# Designing a minibinder against a WYL domain-containing protein

The target is a WYL domain-containing protein.

Target sequence: MVIKTLKEAIEKKKRIEIIYEKSVRIVEPYLVGINEKSHVALRAFQTGGFSSSGKLPAWRLFLIDRIEAAQILDEHFEINSLYNPDDRNMTQILFRVERNQ

Starting binder sequence: QQQQQQQQQQGQGWTEDDEEFARALMKRLRSQLKKGKMSPKAFRAMVRLLQAEMRLMKRRAALRALAAQQQ

Every structure and binding outcome here comes from prediction, and none has been measured.

## Trial 1

Q: How would you characterise the predicted binding outcome of the binder mutation p.Ala42Asn?

A: Improved binding. Ala42, in the binder's third helix, rests against target Ile34. Asparagine keeps that contact and adds hydrogen bonds to target Ser38 and Thr91. An amide suits these hydroxyl-bearing neighbours, which probably outweighs the packing lost between binder Arg28 and target Leu94. This variant becomes the working design.

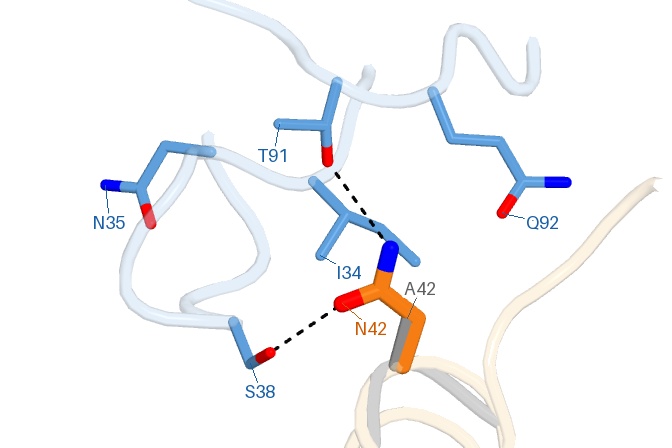
Close-up of p.Ala42Asn, with the old side chain in gray, the new one in orange, and target Ile34, Asn35, Ser38, Thr91 and Gln92 in blue. The close-ups each come from a single predicted structure, whose polar contacts are dashed; the text counts only contacts that most of the models share.

## Trial 2

Q: In the computational model, does p.Glu53Asp tighten or loosen the complex?

A: It loosens the complex greatly. Glu53, in the binder's third helix, lies against target Met1 and Val2 and hydrogen-bonds to the Val2 backbone. Aspartate keeps the hydrogen bond and the Met1 contact but stops packing against Val2, while binder Asn42 loses its bond to target Thr91. The charge is unchanged, so the shorter reach is the likely problem. Glu53 stays.

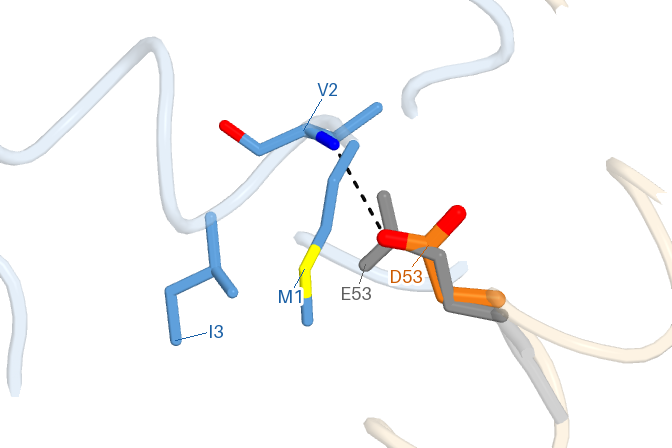
The p.Glu53Asp mutation beside target Met1, Val2 and Ile3.

## Trial 3

Q: Would p.Gln12Arg hurt the binder's grip on the target?

A: No, binding is predicted to hold about steady. Position 12 lies in the binder's first helix, where neither glutamine nor arginine makes lasting contact with the target. The new positive charge apparently finds no partner, and the mutation is not kept.

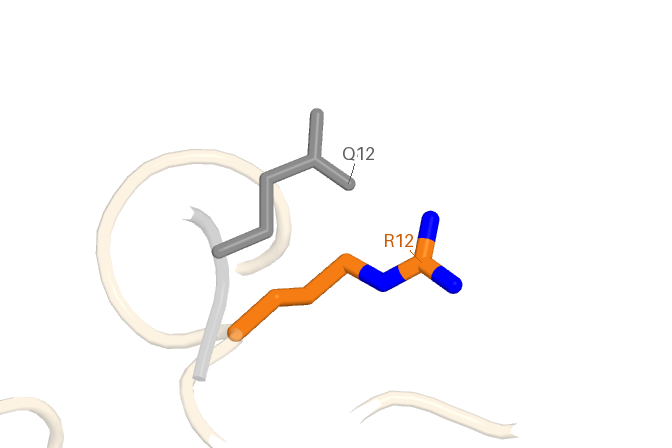
The p.Gln12Arg site, with no target residue near enough to draw.

## Trial 4

Q: If we swap in p.Ala24Glu and p.Glu53Asp, does the binder hold onto the target any differently?

A: Yes, its predicted hold is much weaker. Position 24, in the binder's second helix, has no stable target contact as alanine or glutamate. Binder Asp53 still meets target Met1 but loses both the packing and the backbone hydrogen bond at target Val2. Since p.Glu53Asp alone is already very costly, it probably explains this result. Neither mutation is kept.

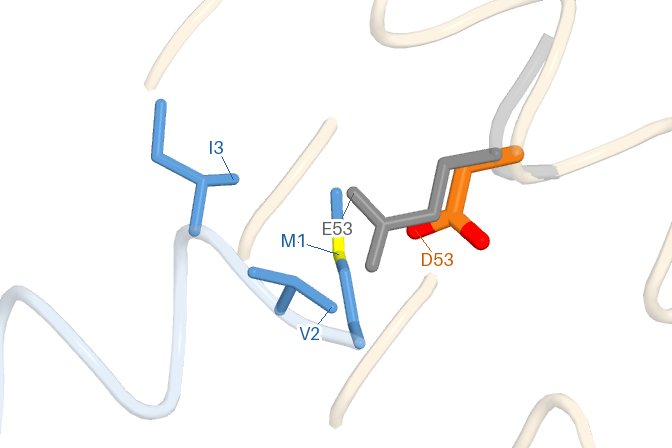
The p.Glu53Asp mutation of this pair, with target Met1, Val2 and Ile3.

## Trial 5

Q: Tighter or looser binding after p.Ala22Tyr and p.Met57Val?

A: Neither, really, in the prediction. Ala22, in the binder's second helix, only grazes target Met1, and tyrosine finds no lasting contact there. In the binder's third helix, Val57 leans on Met1 as Met57 does, suggesting that a smaller hydrophobic group can serve. Elsewhere, binder Glu53 gains contact with target Ile3, while binder Asp18 loses contact with Met1. The working design is unchanged.

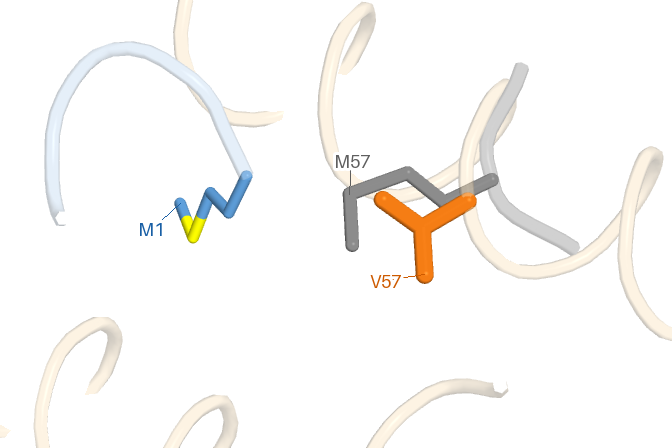
The p.Met57Val mutation next to target Met1.

## Trial 6

Q: What is the predicted binding outcome of p.Ala62Lys?

A: Essentially unchanged binding. Position 62 sits late in the binder's third helix and engages the target neither before nor after the mutation. Lysine is generally comfortable in a helix, but here it seems to add nothing, so Ala62 stays.

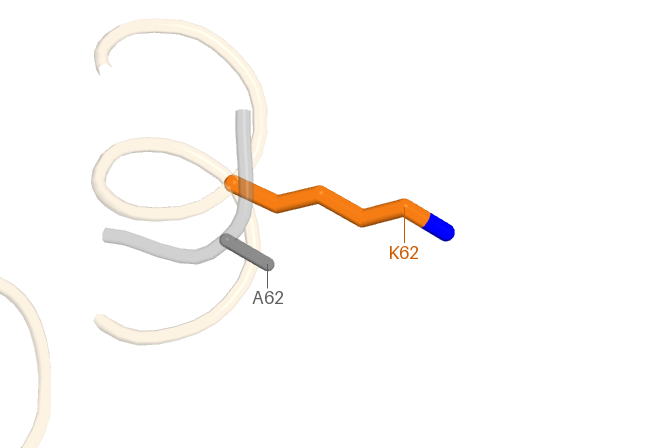
The p.Ala62Lys site, with no target residue close enough to show.

## Trial 7

Q: Does p.Arg28Trp tighten or loosen the modelled complex?

A: It loosens it. Arg28, in the binder's second helix, hydrogen-bonds to the backbone of target Leu94. Tryptophan trades that bond for packing against the same residue. Binder Gln32 also loses its hydrogen bond to target Gln92, and binder Asp18 its contact with target Met1. A flexible donor seems to fit here better than a bulky ring, which may shift the helix. Arg28 stays.

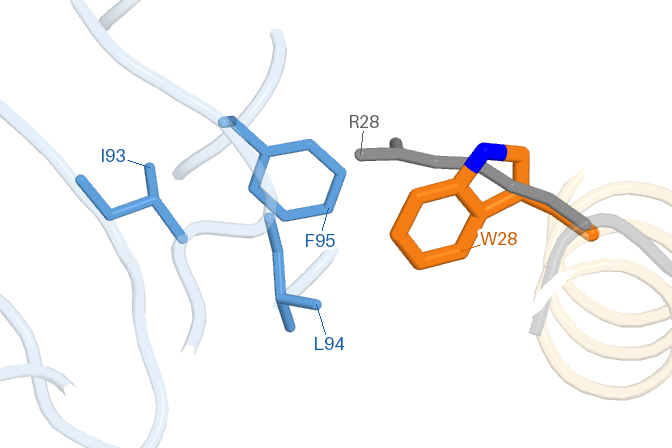
The p.Arg28Trp mutation with target Ile93, Leu94 and Phe95.

## Trial 8

Q: Would p.Glu53Asp together with p.Leu56Gln hurt the binder's grip?

A: Yes, the pair is predicted to weaken binding. Binder Asp53 retains the contact with target Met1 and the bond to the target Val2 backbone, but again gives up packing against Val2. Position 56, in the binder's third helix, has no stable target contact with either side chain. The setback is smaller than with p.Glu53Asp alone, hinting that glutamine helps in a way the contacts do not show. The pair is discarded.

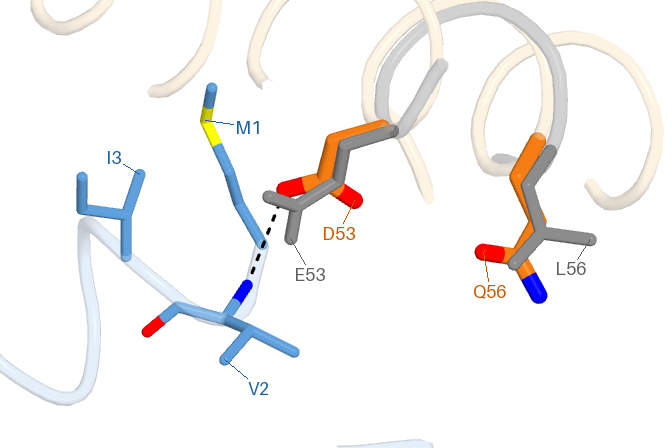
The p.Glu53Asp and p.Leu56Gln mutations with target Met1, Val2 and Ile3.

## Trial 9

Q: If we swap in p.Leu50Pro, does the binder hold on any differently?

A: Yes, it loses much of its predicted hold. Leu50, in the middle of the binder's third helix, only brushes target Met1 and Ile3. Proline instead meets target Asp65, and binder Glu53 stops packing against target Val2. Proline lacks the backbone amide hydrogen that a helix relies on, so it probably distorts this stretch of the binding surface. Leu50 stays.

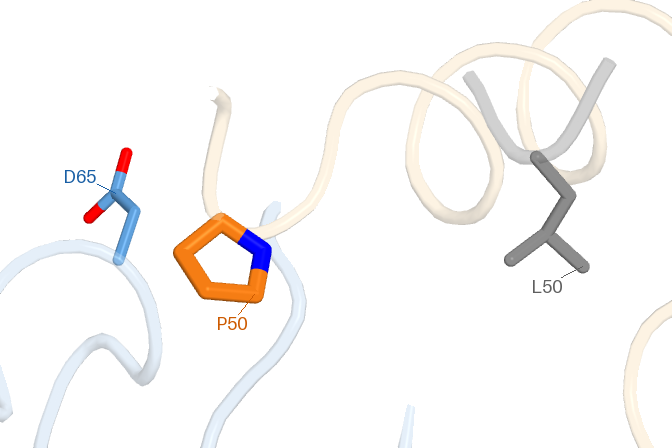
The p.Leu50Pro mutation near target Asp65, with the old binder laid onto the new pose.

## Trial 10

Q: Is binding tighter or looser after p.Leu25Phe?

A: Looser, in the prediction. In the working design, Leu25 of the second helix lightly touches target Ile3 and Phe95. Phenylalanine settles against Ile3, and binder Leu50 gains packing with target Met1. However, binder Asp18 loses contact with Met1, and binder Gln32 and Asn42 lose their hydrogen bonds to target Gln92 and Thr91, respectively. The larger ring may buy local contact at the expense of the wider fit. Leu25 stays.

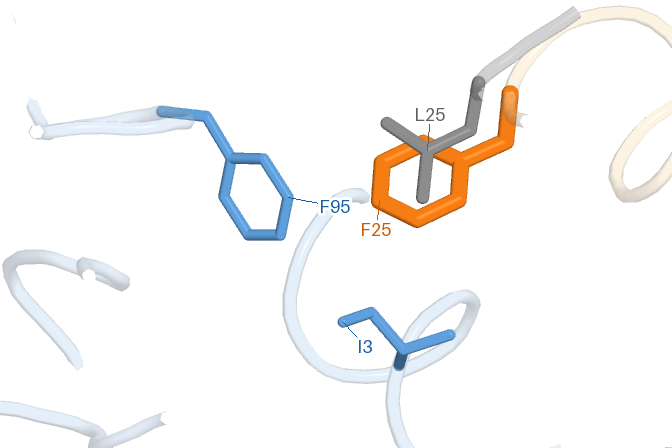
The p.Leu25Phe mutation with target Ile3 and Phe95.

## Trial 11

Q: How would you characterise the predicted outcome of p.Met54Lys with p.Leu56Gln?

A: Improved binding. Both positions lie in the binder's third helix, and neither makes lasting target contact before or after, so the contacts do not explain the gain. Replacing hydrophobic side chains with polar, helix-friendly ones may suit the binder's own surface. Because the mutations arrive together, neither can take sole credit. Both join Asn42 in the working design.

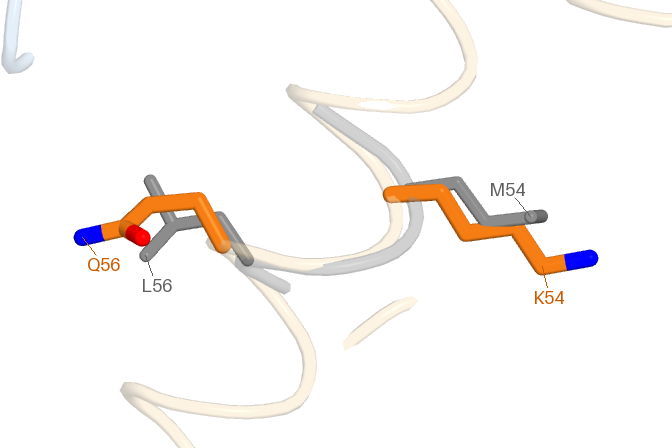
The p.Met54Lys and p.Leu56Gln sites, with no target residue near enough to draw.

## Trial 12

Q: In the computational model, do p.Asp18Ser and p.Ala22Tyr tighten or loosen the complex?

A: They loosen it. Asp18, in the binder's second helix, rests against target Met1 and forms a salt bridge with target Lys4. Uncharged serine loses the bridge and only skims Met1. Binder Tyr22 again finds no stable partner, while binder Glu53 gains a hydrogen bond to the backbone of target Ile3. The lost bridge is the likelier cause, since Tyr22 is tolerated in trial 5, though neither mutation is tested alone. Both are dropped.

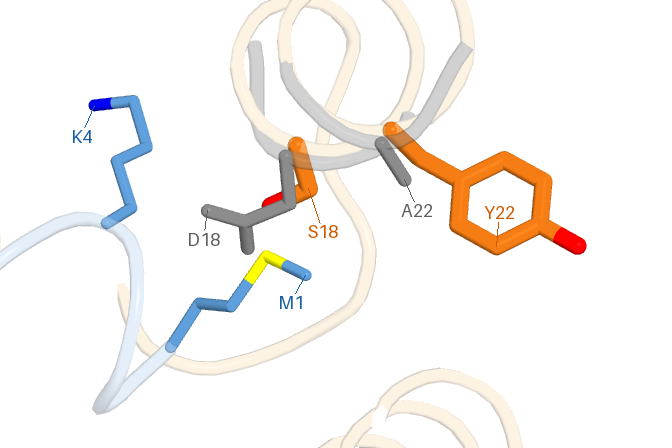
The p.Asp18Ser and p.Ala22Tyr mutations with target Met1 and Lys4.

## Trial 13

Q: With Lys54 and Gln56 now in the binder, would p.Glu53Asp hurt its grip?

A: Yes, binding is expected to weaken. Binder Asp53 touches only target Met1, losing the packing and the backbone hydrogen bond that glutamate makes with target Val2. The new neighbours apparently cannot make up for a side chain that is one methylene shorter. Glu53 stays.

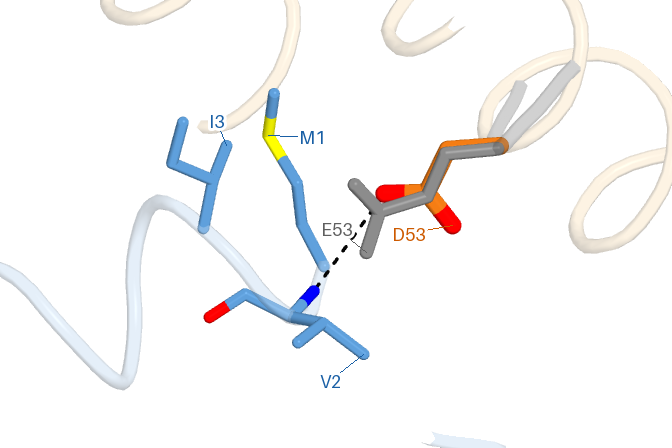
Close-up of p.Glu53Asp with target Met1, Val2 and Ile3.

## Trial 14

Q: With p.Phe21Asp swapped in, does the binder hold onto the target any differently?

A: Yes, its computed hold is far weaker. Phe21, in the binder's second helix, spreads across target Met1, Ile3, Lys4 and Lys7. Aspartate keeps contact with Met1 and Lys4 and forms a salt bridge to the latter, but leaves Ile3 and Lys7. Binder Asp18 loses its own Lys4 bridge and its Met1 contact, and binder Leu25 parts from target Phe95, although binder Asn42 gains a hydrogen bond to target Gln92. In effect, the salt bridge merely moves, and the loss of broad nonpolar contact probably dominates. Phe21 stays.

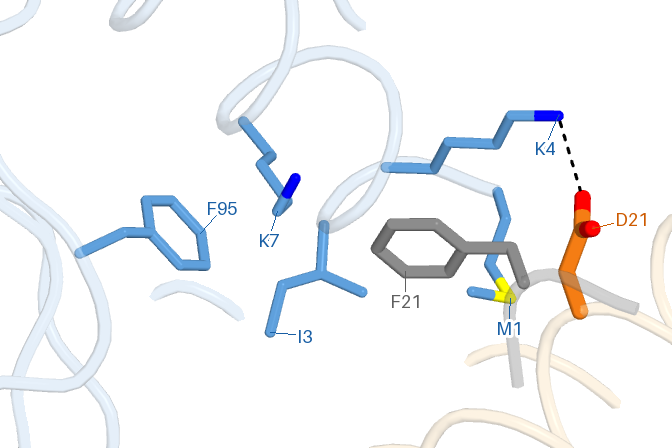
The p.Phe21Asp mutation among target Met1, Ile3, Lys4, Lys7 and Phe95.

## Trial 15

Q: Tighter or looser binding when the current working design takes p.Ala24Glu and p.Glu53Asp?

A: Looser, as modelled. Binder position 24 still has no lasting target contact. Binder Asp53 keeps the contact with target Met1 and the bond to the target Val2 backbone, but not the packing against Val2. That packing disappears in every Asp53 variant, whether or not the hydrogen bond survives, making it the most consistent explanation. Neither mutation is kept.

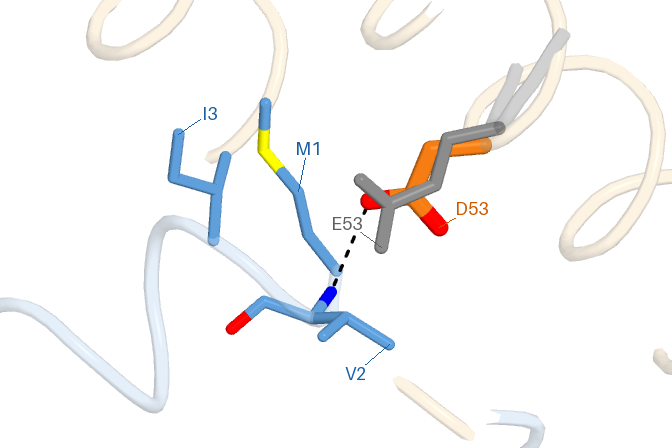
The p.Glu53Asp mutation of this pair beside target Met1, Val2 and Ile3.

## Trial 16

Q: What is the predicted binding outcome of p.Phe21Asp with p.Arg28Glu?

A: Severely impaired binding. Binder Asp21 again bridges to target Lys4 while giving up target Ile3 and Lys7, and binder Asp18 and Leu25 lose the same contacts as in trial 14. Binder Glu28 also loses arginine's bond to the target Leu94 backbone, plausibly because a carboxylate cannot donate a hydrogen bond. As p.Phe21Asp alone is very damaging, the share owed to p.Arg28Glu is unclear. Both are dropped.

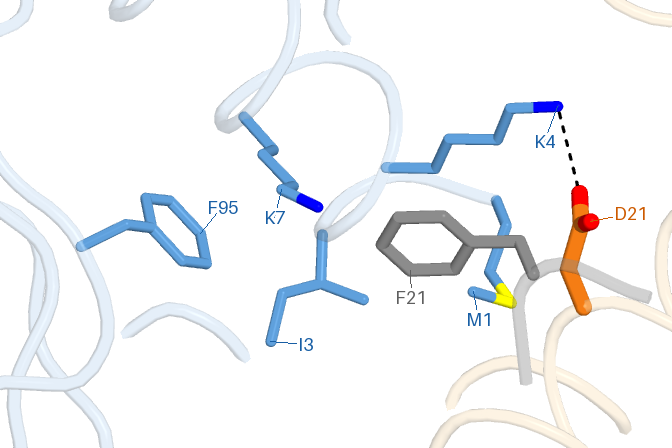
The p.Phe21Asp mutation of this pair, with target Met1, Ile3, Lys4, Lys7 and Phe95.

## What this target wants from a binder

The best design overall comes from trial 11 and carries p.Ala42Asn, p.Met54Lys and p.Leu56Gln. Its predicted binding is far better than that of the starting design, and its interface is modelled with confidence.

Final binder sequence: QQQQQQQQQQGQGWTEDDEEFARALMKRLRSQLKKGKMSPKNFRAMVRLLQAEKRQMKRRAALRALAAQQQ

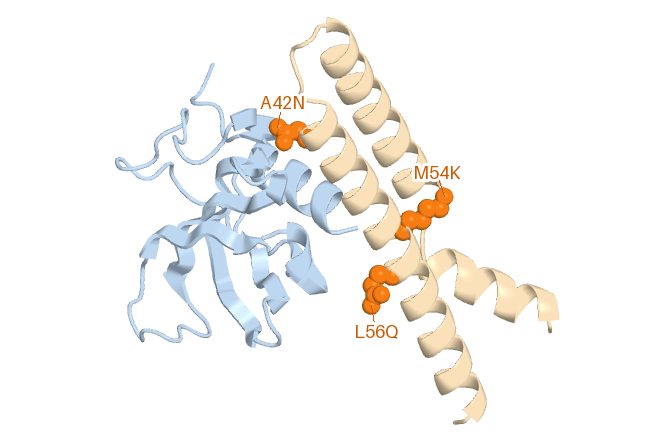
The whole final complex, with the target in pale blue, the binder in pale orange, and the side chains that differ from the start as orange spheres.

The predictions favor a binder that closely surrounds the start of the target chain. This calls for a large nonpolar ring at binder position 21, covering target Met1, Ile3, Lys4 and Lys7, and for glutamate at binder position 53, long enough to lie against target Val2 and bond to its backbone. An acid at binder position 18 appears useful opposite target Lys4. Binder Trp14 and Met57 add hydrophobic contact with target Met1, and valine seems tolerated in place of Met57.

Further along the interface, the predictions favor well-placed hydrogen bonds: binder Asn42 to target Ser38, binder Arg28 to the backbone of target Leu94, and binder Gln32 to target Gln92. Binder Met46 covers target Ile34, Val40 and Leu94, and binder Leu49 meets target Val40, Ile64 and Asp65, although no trial varies these hydrophobic residues. Away from direct contact, polar residues at binder positions 54 and 56 are favored as a pair.

Within the binder, the predictions argue against shortening Glu53, replacing Phe21 with a small acid, putting aromatic rings at positions 25 or 28, and placing proline at position 50. Adding positive charge at binder positions 12 or 62, which do not engage the target, makes little predicted difference.